# Reshaping a nanobody interface on a Nocardioides DUF7674 protein

The surface covered by this nanobody was a largely helical patch of a DUF7674 domain-containing protein from Nocardioides. Aromatic side chains and small alanines lay among charged residues, and a loop trailed from the end of one helix. Every complex described here was modeled, and every binding outcome was a prediction from those models, not a measurement.

Target sequence: MSAEEFTRFAARLAAITSAVGDALEADGEERAPDMEVPVLWMSALGHAVAAVLPTLSEHTQRAVLDLVEDGMASGGELLRTAVATGLLEALAHDMDRSRVPRDLVEPLLGAQSRAYLRAWDEFTLGEPSP

Starting nanobody: QVQLVESGGGLVQAGGSLRLSCAASGYTSSIDTIGWFRQAPGKEREGVAAMLLFLGVNLYADSVKGRFTISRDKGKNTVYLQMDSLKPEDTATYYCAAGSSLDGRLNFDQWGQGTQVTVSS

Predicted complex (target, then binder):
Amino acid sequence: MSAEEFTRFAARLAAITSAVGDALEADGEERAPDMEVPVLWMSALGHAVAAVLPTLSEHTQRAVLDLVEDGMASGGELLRTAVATGLLEALAHDMDRSRVPRDLVEPLLGAQSRAYLRAWDEFTLGEPSP
Amino acid sequence: QVQLVESGGGLVQAGGSLRLSCAASGYTSSIDTIGWFRQAPGKEREGVAAMLLFLGVNLYADSVKGRFTISRDKGKNTVYLQMDSLKPEDTATYYCAAGSSLDGRLNFDQWGQGTQVTVSS
């Protein structure tokens, strides 16, 4: 069961800033991870990050995205999957919809986060590739 | 290079399951992505699932999340696509593909001939 890993991720985020959890609750979501639907919870978390990121200091912005990168690099399979397909994809959707500035987010992404989003973009375009 | 041979396609009723296999020969260190695409008649080929070996993460199209699982046999050069809760919309020719990445840009340059999956209502 990966519940401890998700709880640690949420606790580390809360230690960086309370603003993301506040935004999550404002949208009617729980601060604590929902282990019945961990990808959906992580998606809600990604939207909350997008909503508050412009209001945070540069140092805090960096710390938040560094935690996300750590989840990609050092997480177990379930956490990595939830960060990638939940949090990062939600962030990408919000950039595409101009809910968060792309030029704010992209420089903050770590190497593995950036590589995932590029791969997701190319893979989801559905273009034939002989 | 690498040769890819798909198997496991067939006819199945909605709600059923199939497991596709992709046998790879010439498995090399230069291949760091492998995945499944599908194409229905009159539609463009679309990505279904991929193993991003360079990141240690699996990627899924939104339409199959929670229903399909990509995996690999550690002792063999075989990649699987487990397809559960199949819908008529999953009807397509399924292709195995392999390749490499460059700065997250995927290059699937090795392709199988495809296997037909037909899901009846």
């Amino acid at each position: 069961m990966s519940a401890e890993e998700f709880t640690r991720f949420a606790a580390r985020l809360a230690a960086i800033t309370s603003a993301v959890g506040d935004a999550l609750e404002a949208d009617g979501e729980e601060r604590a991870p929902d282990m019945e639907v961990p990808v959906l919870w992580m998606s809600a978390l990604g939207h909350a990050v997008a909503a508050v990121l412009p209001t945070l200091s540069e140092h805090t912005q960096r710390a938040v995205l560094d935690l996300v990168e750590d989840g990609m690099a050092s997480g177990g399979e379930l956490l990595r999957t939830a960060v990638a397909t939940g949090l990062l994809e939600a962030l990408a959707h919000d950039m595409d919809r101009s809910r968060v500035p792309r030029d704010l987010v992209e420089p903050l992404l770590g190497a593995q986060s950036r590589a995932y989003l590029r791969a997701w973009d190319e893979f989801t375009l559905g273009e034939p590739s002989p | 290079q690498v040769q890819l041979v798909e198997s496991g396609g067939g006819l199945v009723q909605a709600g059923g399951s199939l497991r596709l296999s992709c046998a790879a020969s010439g498995y090399t260190s230069s291949i760091d992505t492998i995945g499944w695409f599908r194409q229905a008649p009159g539609k463009e080929r679309e990505g279904v699932a991929a193993m991003l070996l360079f990141l240690g993460v699996n990627l899924y199209a939104d339409s199959v999340k929670g229903r399909f699982t990509i995996s690999r046999d550690k002792g063999k050069n075989t990649v699987y696509l487990q397809m559960d809760s199949l819908k008529p919309e999953d009807t397509a020719t399924y292709y195995c593909a392999a390749g490499s990445s460059l700065d997250g840009r995927l290059n699937f340059d090795q392709w199988g001939q495809g296997t037909q999956v037909t899901v009846s209502s």

Residues are numbered sequentially along each chain, not by an antibody scheme. At the outset, the binder's CDR2 lay across target Y116, W120 and F123, its CDR3 met target R118, A119, E122 and F123, and its framework added further contacts. Each design was made from the best one so far, the incumbent, and compared with it.

## CDR2 and the helix around target Y116

The first design combined L55I+L59N. Binder L55 had rested against target Q112, A115 and Y116, and binder L59 against the rings of target Y116, W120 and F123. The design ranked far worse than the starting nanobody, and no reliable binding pose emerged. A polar amide probably made a poor substitute for leucine among aromatic rings, although the two replacements were not separated.

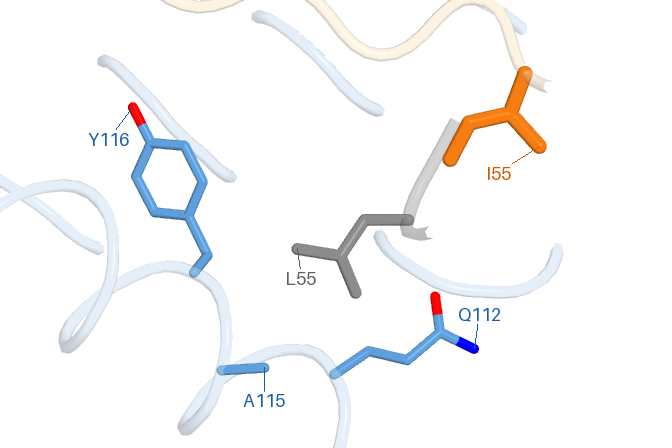
L55I laid onto the earlier design's pose, with the old side chain in gray, the new one in orange and target Q112, A115 and Y116 in blue. In every panel, a dashed line is a polar contact in that particular model; the text goes by what most predictions agree on, which may be fewer bonds.

L55K+V57D+N58K put charges into CDR2. Alongside binder L55, V57 had leaned on target R80 and Y116, while binder N58 only grazed target E77 and T85. Predicted affinity decreased sharply, and the binder could not be placed with confidence. Charged groups are costly to remove from water, so exchanging hydrophobic contacts for them was a plausible cause.

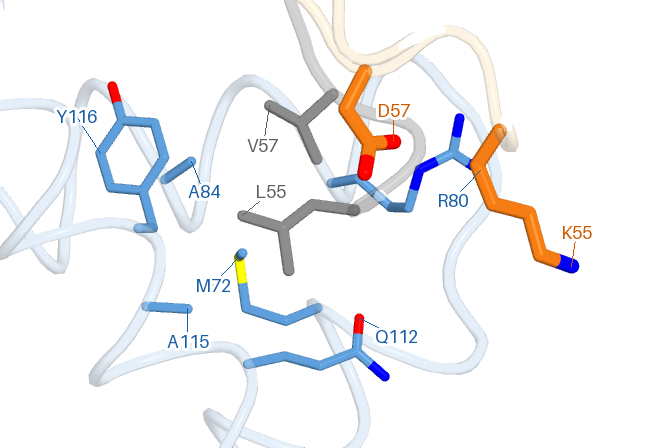
L55K and V57D laid onto the earlier pose, with target M72, R80, A84, Q112, A115 and Y116.

L55I+R105E paired a change at binder L55 with one in CDR3, where R105 had lain against target R118 and formed a salt bridge with target E122. The pair was predicted to be neutral, so the starting nanobody remained the incumbent. Binder I55 kept target Q112 and Y116 but lost A115, and binder E105 touched target E122 despite their like charges. This suggested that the salt bridge was dispensable, and that L59N had been the more damaging part of the first design.

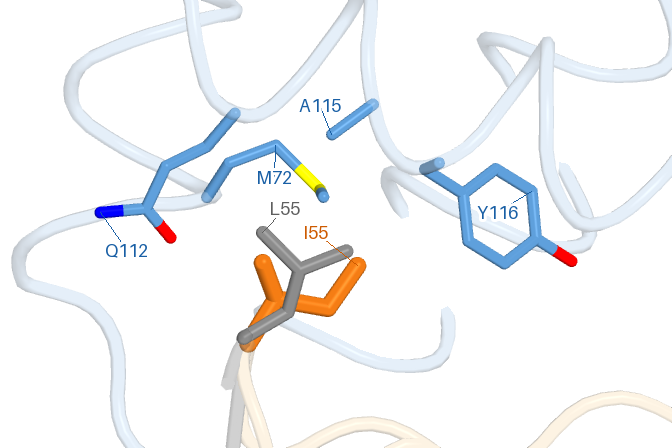
L55I with target M72, Q112, A115 and Y116.

## CDR3 near target R118 and E122

D103E+R105K preserved both charges while altering the side chains that carried them. Binder D103 had only brushed target R118, whereas binder R105 had engaged target R118 and E122. This design ranked better and became the incumbent. Binder E103 made glancing contact with target A115 and R118, and binder K105 with target R118 and E122, without the salt bridge. These sparse contacts did not explain the gain, and neither replacement could be credited alone.

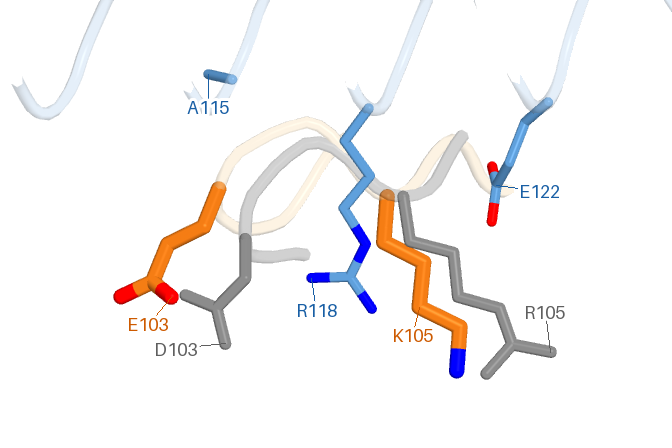
D103E and R105K with target A115, R118 and E122.

S101N changed a CDR3 serine that had no persistent contact with the target. The design was predicted to bind much more weakly, and its pose was uncertain. No lost contact accounted for this, but the small serine may have supported a loop shape that asparagine could not.

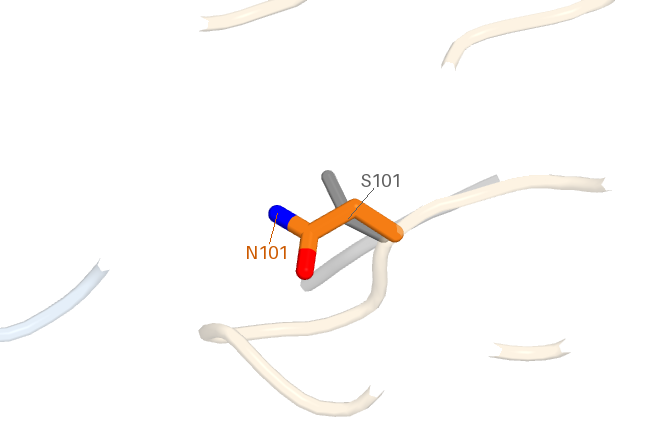
S101N, with no target residue close enough to be drawn.

E103R reversed the charge of a binder residue that had skimmed target A115 and R118. It ranked worse. Binder R103 found no lasting partner, although binder K105 now settled against target E122. An acidic side chain may have suited the neighborhood of the positive target R118 better, since charges act on each other even without close contact.

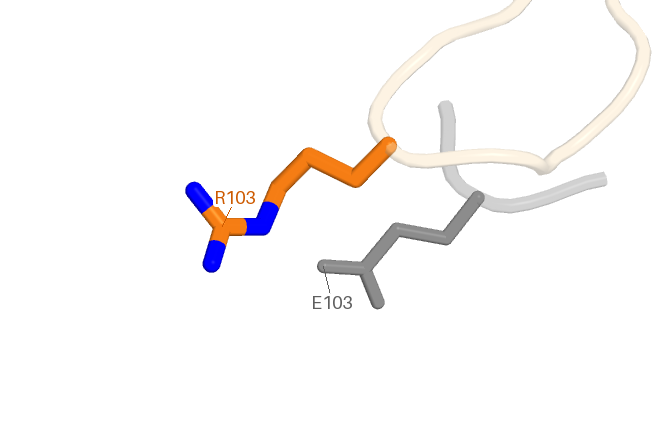
E103R, with the old binder laid onto the new pose and no target residue near enough to be drawn.

## CDR2 from target R80 to F123

G56W placed a large ring on a binder glycine whose backbone had hydrogen-bonded to target R80. The replacement was predicted to be deleterious. Binder W56 kept that bond and added side-chain contact with target R80, and binder K105 again met target E122. Glycine adopts backbone angles that strain other residues, and losing that freedom may have cost more than the extra contact returned.

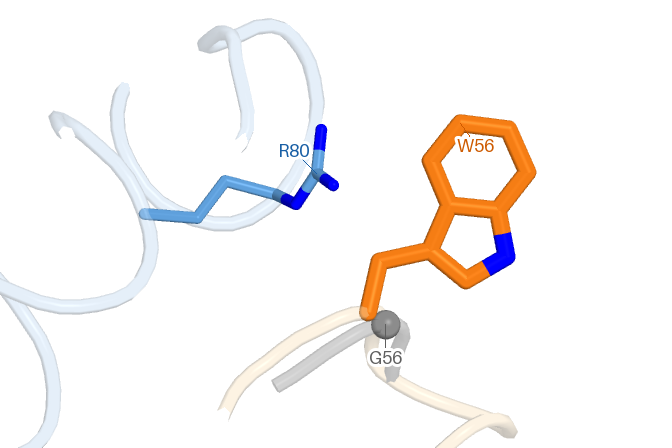
G56W beside target R80.

In D32E+L55I, the CDR1 aspartate had made no regular contact, while binder L55 still lay on target Q112, A115 and Y116. Predicted affinity decreased. Binder E32 likewise found no partner, I55 once more lost target A115, and binder K105 gained contact with target E122. Isoleucine branches closer to the backbone than leucine and perhaps covered the helix less well, but an effect of D32E could not be excluded.

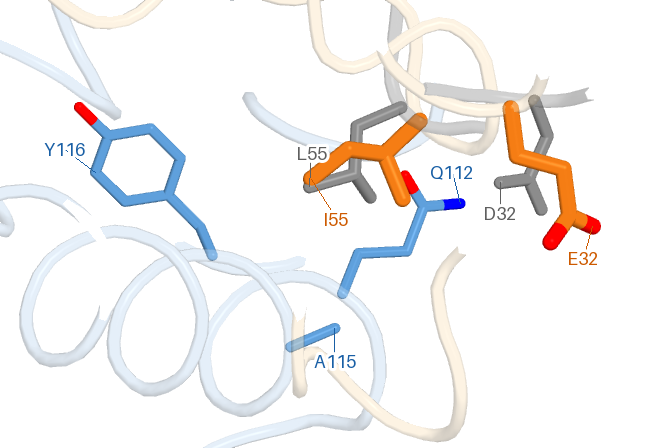
L55I and D32E, with target Q112, A115 and Y116.

L59M altered the binder leucine that sat among target Y116, W120 and F123. The design was predicted to bind more tightly, and M59 joined E103 and K105 in the incumbent. Methionine touched the same aromatic residues, so the likely advantage was fit: its unbranched, flexible chain and polarizable sulfur suit the spaces between rings. Binder K105 also met target E122, but that contact had appeared in poorer designs too and was a weak explanation.

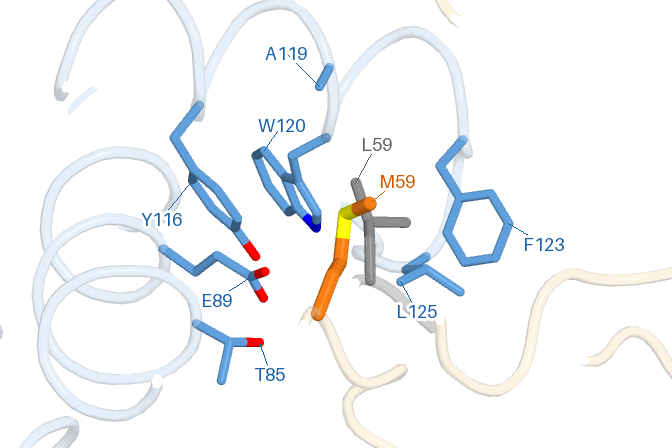
L59M with target T85, E89, Y116, A119, W120, F123 and L125.

Next came L55W+V57L+F108L. In the incumbent, binder L55 touched target Q112, A115 and Y116; binder V57 touched target M72, R80, A84 and Y116; and binder F108 touched target F123. Predicted affinity increased, and all three replacements were carried forward.

Binder W55 spread across target M72, R80, A115 and Y116, with a hydrogen bond to Q112 and a backbone hydrogen bond to R80. Binder L57 retained only target Y116, and binder L108 merely grazed target S129. In the framework, F37 reached target G126, and G47 formed a backbone-to-backbone hydrogen bond with target F123. Meanwhile, binder L52 lost target Y116, and binder G56 and N58 lost their backbone hydrogen bonds to target R80 and T81, respectively. The broad indole ring plausibly helped by spanning neighboring helices, but with so much rearranged, the gain belonged to the combination.

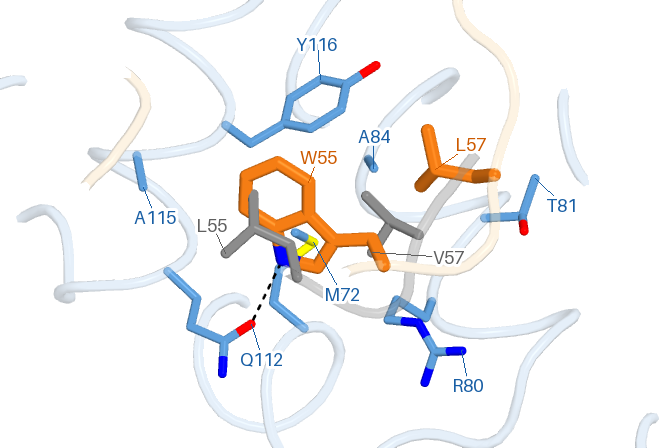
L55W and V57L with target M72, R80, T81, A84, Q112, A115 and Y116.

## Both loops around target A119

G104A added a methyl group to a CDR3 glycine whose backbone had hydrogen-bonded to that of target A119. The design ranked worse than the incumbent. The bond disappeared, leaving binder A104 in faint contact with target A115 and R118. Even a small side chain seemed to hinder the close approach of the two backbones.

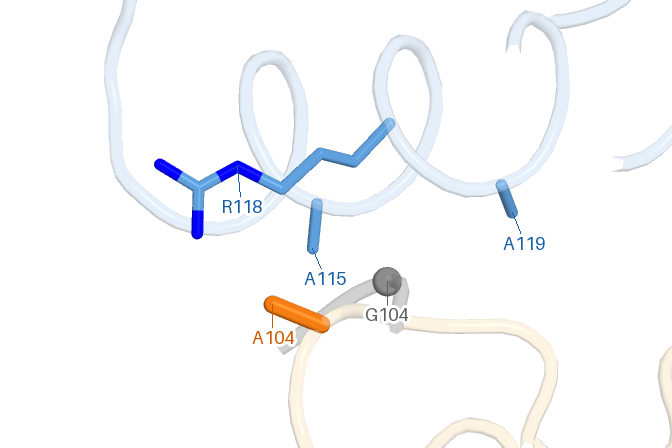
G104A with target A115, R118 and A119.

M59L restored the original residue where binder M59 now contacted target Y116, A119, W120 and F123. The reversal was predicted to be strongly deleterious, and it yielded no dependable pose. This agreed with the earlier preference for methionine. Because leucine had been workable in the starting nanobody, the rearranged interface may have become more reliant on methionine's flexibility.

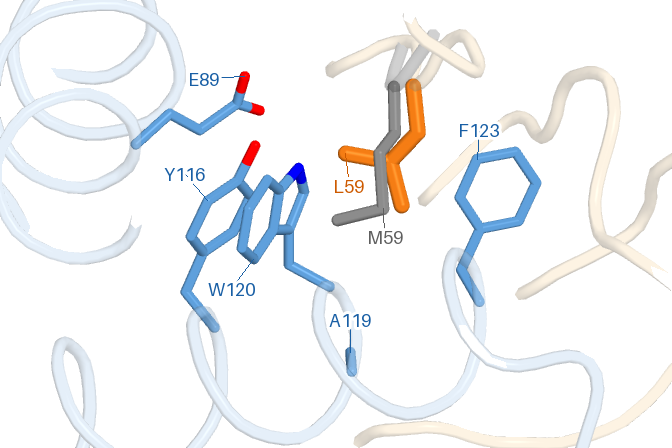
M59L with target E89, Y116, A119, W120 and F123.

M59Y+L102W+L108Y introduced three aromatic side chains. Binder M59 had occupied the target's aromatic cluster, while binder L102 and L108 had lightly touched target R118 and S129, respectively. The design ranked far worse, and the modeled complex was too uncertain to interpret. A rigid tyrosine may have crowded the space that methionine filled, though either CDR3 replacement could also have contributed.

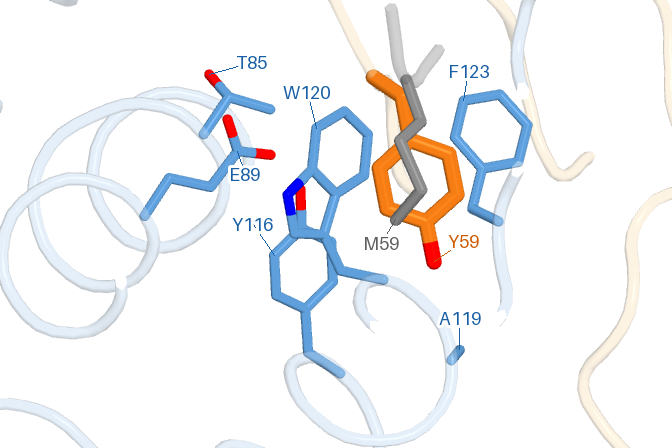
M59Y with target T85, E89, Y116, A119, W120 and F123.

## The hydrophobic face and its rim

W55I+L57E changed the binder tryptophan that spanned target M72, R80, Q112, A115 and Y116, together with the leucine beside target Y116. Predicted affinity decreased greatly. Binder I55 kept only target Y116. Binder E57 formed a salt bridge with target R80, hydrogen-bonded to T81, and lay against T81 and A84. These new polar interactions apparently could not repay the loss of broad nonpolar coverage and of tryptophan's hydrogen bonds.

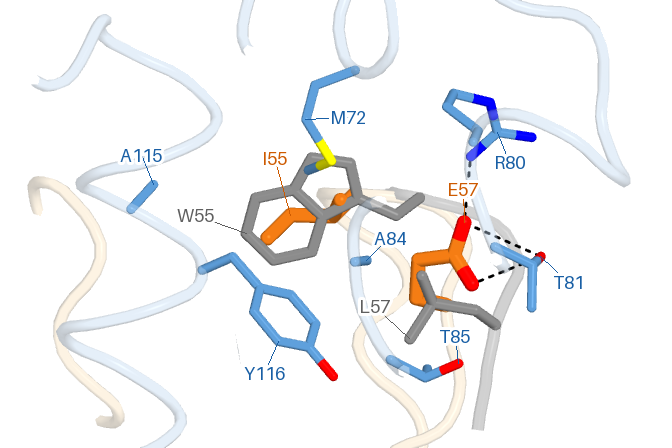
W55I and L57E with target M72, R80, T81, A84, T85, A115 and Y116.

L57Q+L106M replaced a leucine in each of the two loops. Binder L57 had touched target Y116, and binder L106 had nestled against target A119, E122 and F123, with a backbone hydrogen bond to E122. The design was predicted to bind far more weakly, and no convincing pose was found. Glutamine may have been too polar beside the tyrosine ring, or methionine may have fitted less snugly than leucine at position 106; the pair left this unresolved.

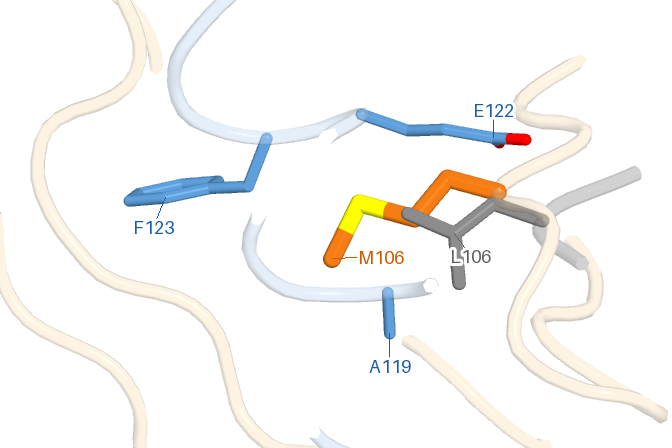
L106M with target A119, E122 and F123.

G104N returned to the binder glycine that bonded to the backbone of target A119. It was predicted to be deleterious. Binder N104 gained contact with target R118 but lost the backbone bond, as alanine had. That two different side chains did the same suggested that this position was best left without one.

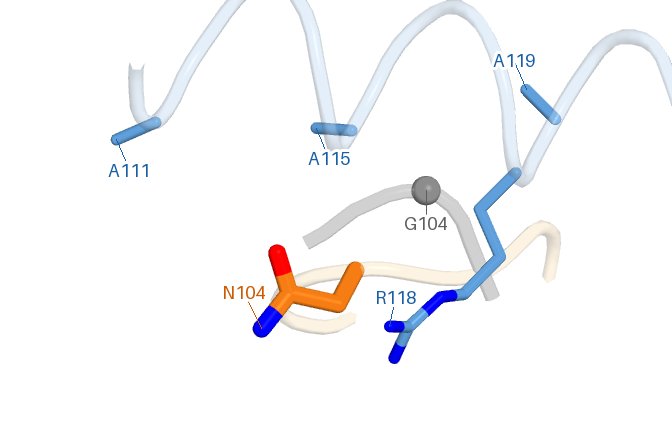
G104N with target A111, A115, R118 and A119.

F54N+N58S reduced the size of two CDR2 residues. Binder F54 had rested on target Q112, and binder N58 had just reached target T85. The design ranked about the same, and the incumbent was kept. Binder N54 made no sustained contact, S58 still brushed target T85, and binder K105 gained a hydrogen bond to target S129. Both replaced positions appeared tolerant, although opposing effects could have canceled.

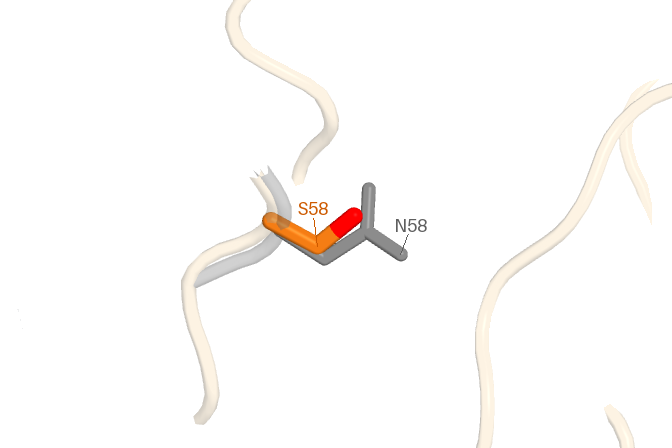
N58S, with no target residue close enough to be drawn.

## The whole interface

The best design overall carried L55W+V57L+L59M+D103E+R105K+F108L. It ranked far better than the starting nanobody, and its interface was modeled with confidence.

Final nanobody: QVQLVESGGGLVQAGGSLRLSCAASGYTSSIDTIGWFRQAPGKEREGVAAMLLFWGLNMYADSVKGRFTISRDKGKNTVYLQMDSLKPEDTATYYCAAGSSLEGKLNLDQWGQGTQVTVSS

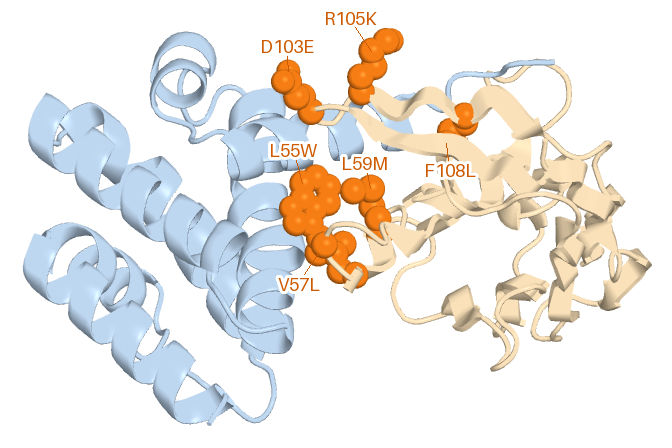
The whole final complex, with the target in pale blue, the binder in pale orange and the side chains that differ from the start as orange spheres.

The predictions favored well-fitted nonpolar coverage of target Y116, A119, W120 and F123. The clearest preference was for methionine at binder position 59, tested against leucine in both directions. Tryptophan at 55 with leucines at 57 and 108 was favored as a set, with the tryptophan reaching target M72 and R80. In CDR3, glycine at 104 allowed a backbone bond to target A119, and L106 covered target A119, E122 and F123. Binder F37, G47 and A50 also met target F123, and binder K65 formed a salt bridge with target E89, although these positions were never varied.

At the rim, the predictions favored binder E103 with K105 and tolerated smaller polar residues at 54 and 58 together. They disfavored designs with polar or charged residues at 57, lysine at 55, asparagine or tyrosine at 59, tryptophan at 56, asparagine at 101, arginine at 103, or a side chain at 104. On this surface, they favored keeping the hydrophobic center and the loop glycines over trading them for an extra contact or salt bridge.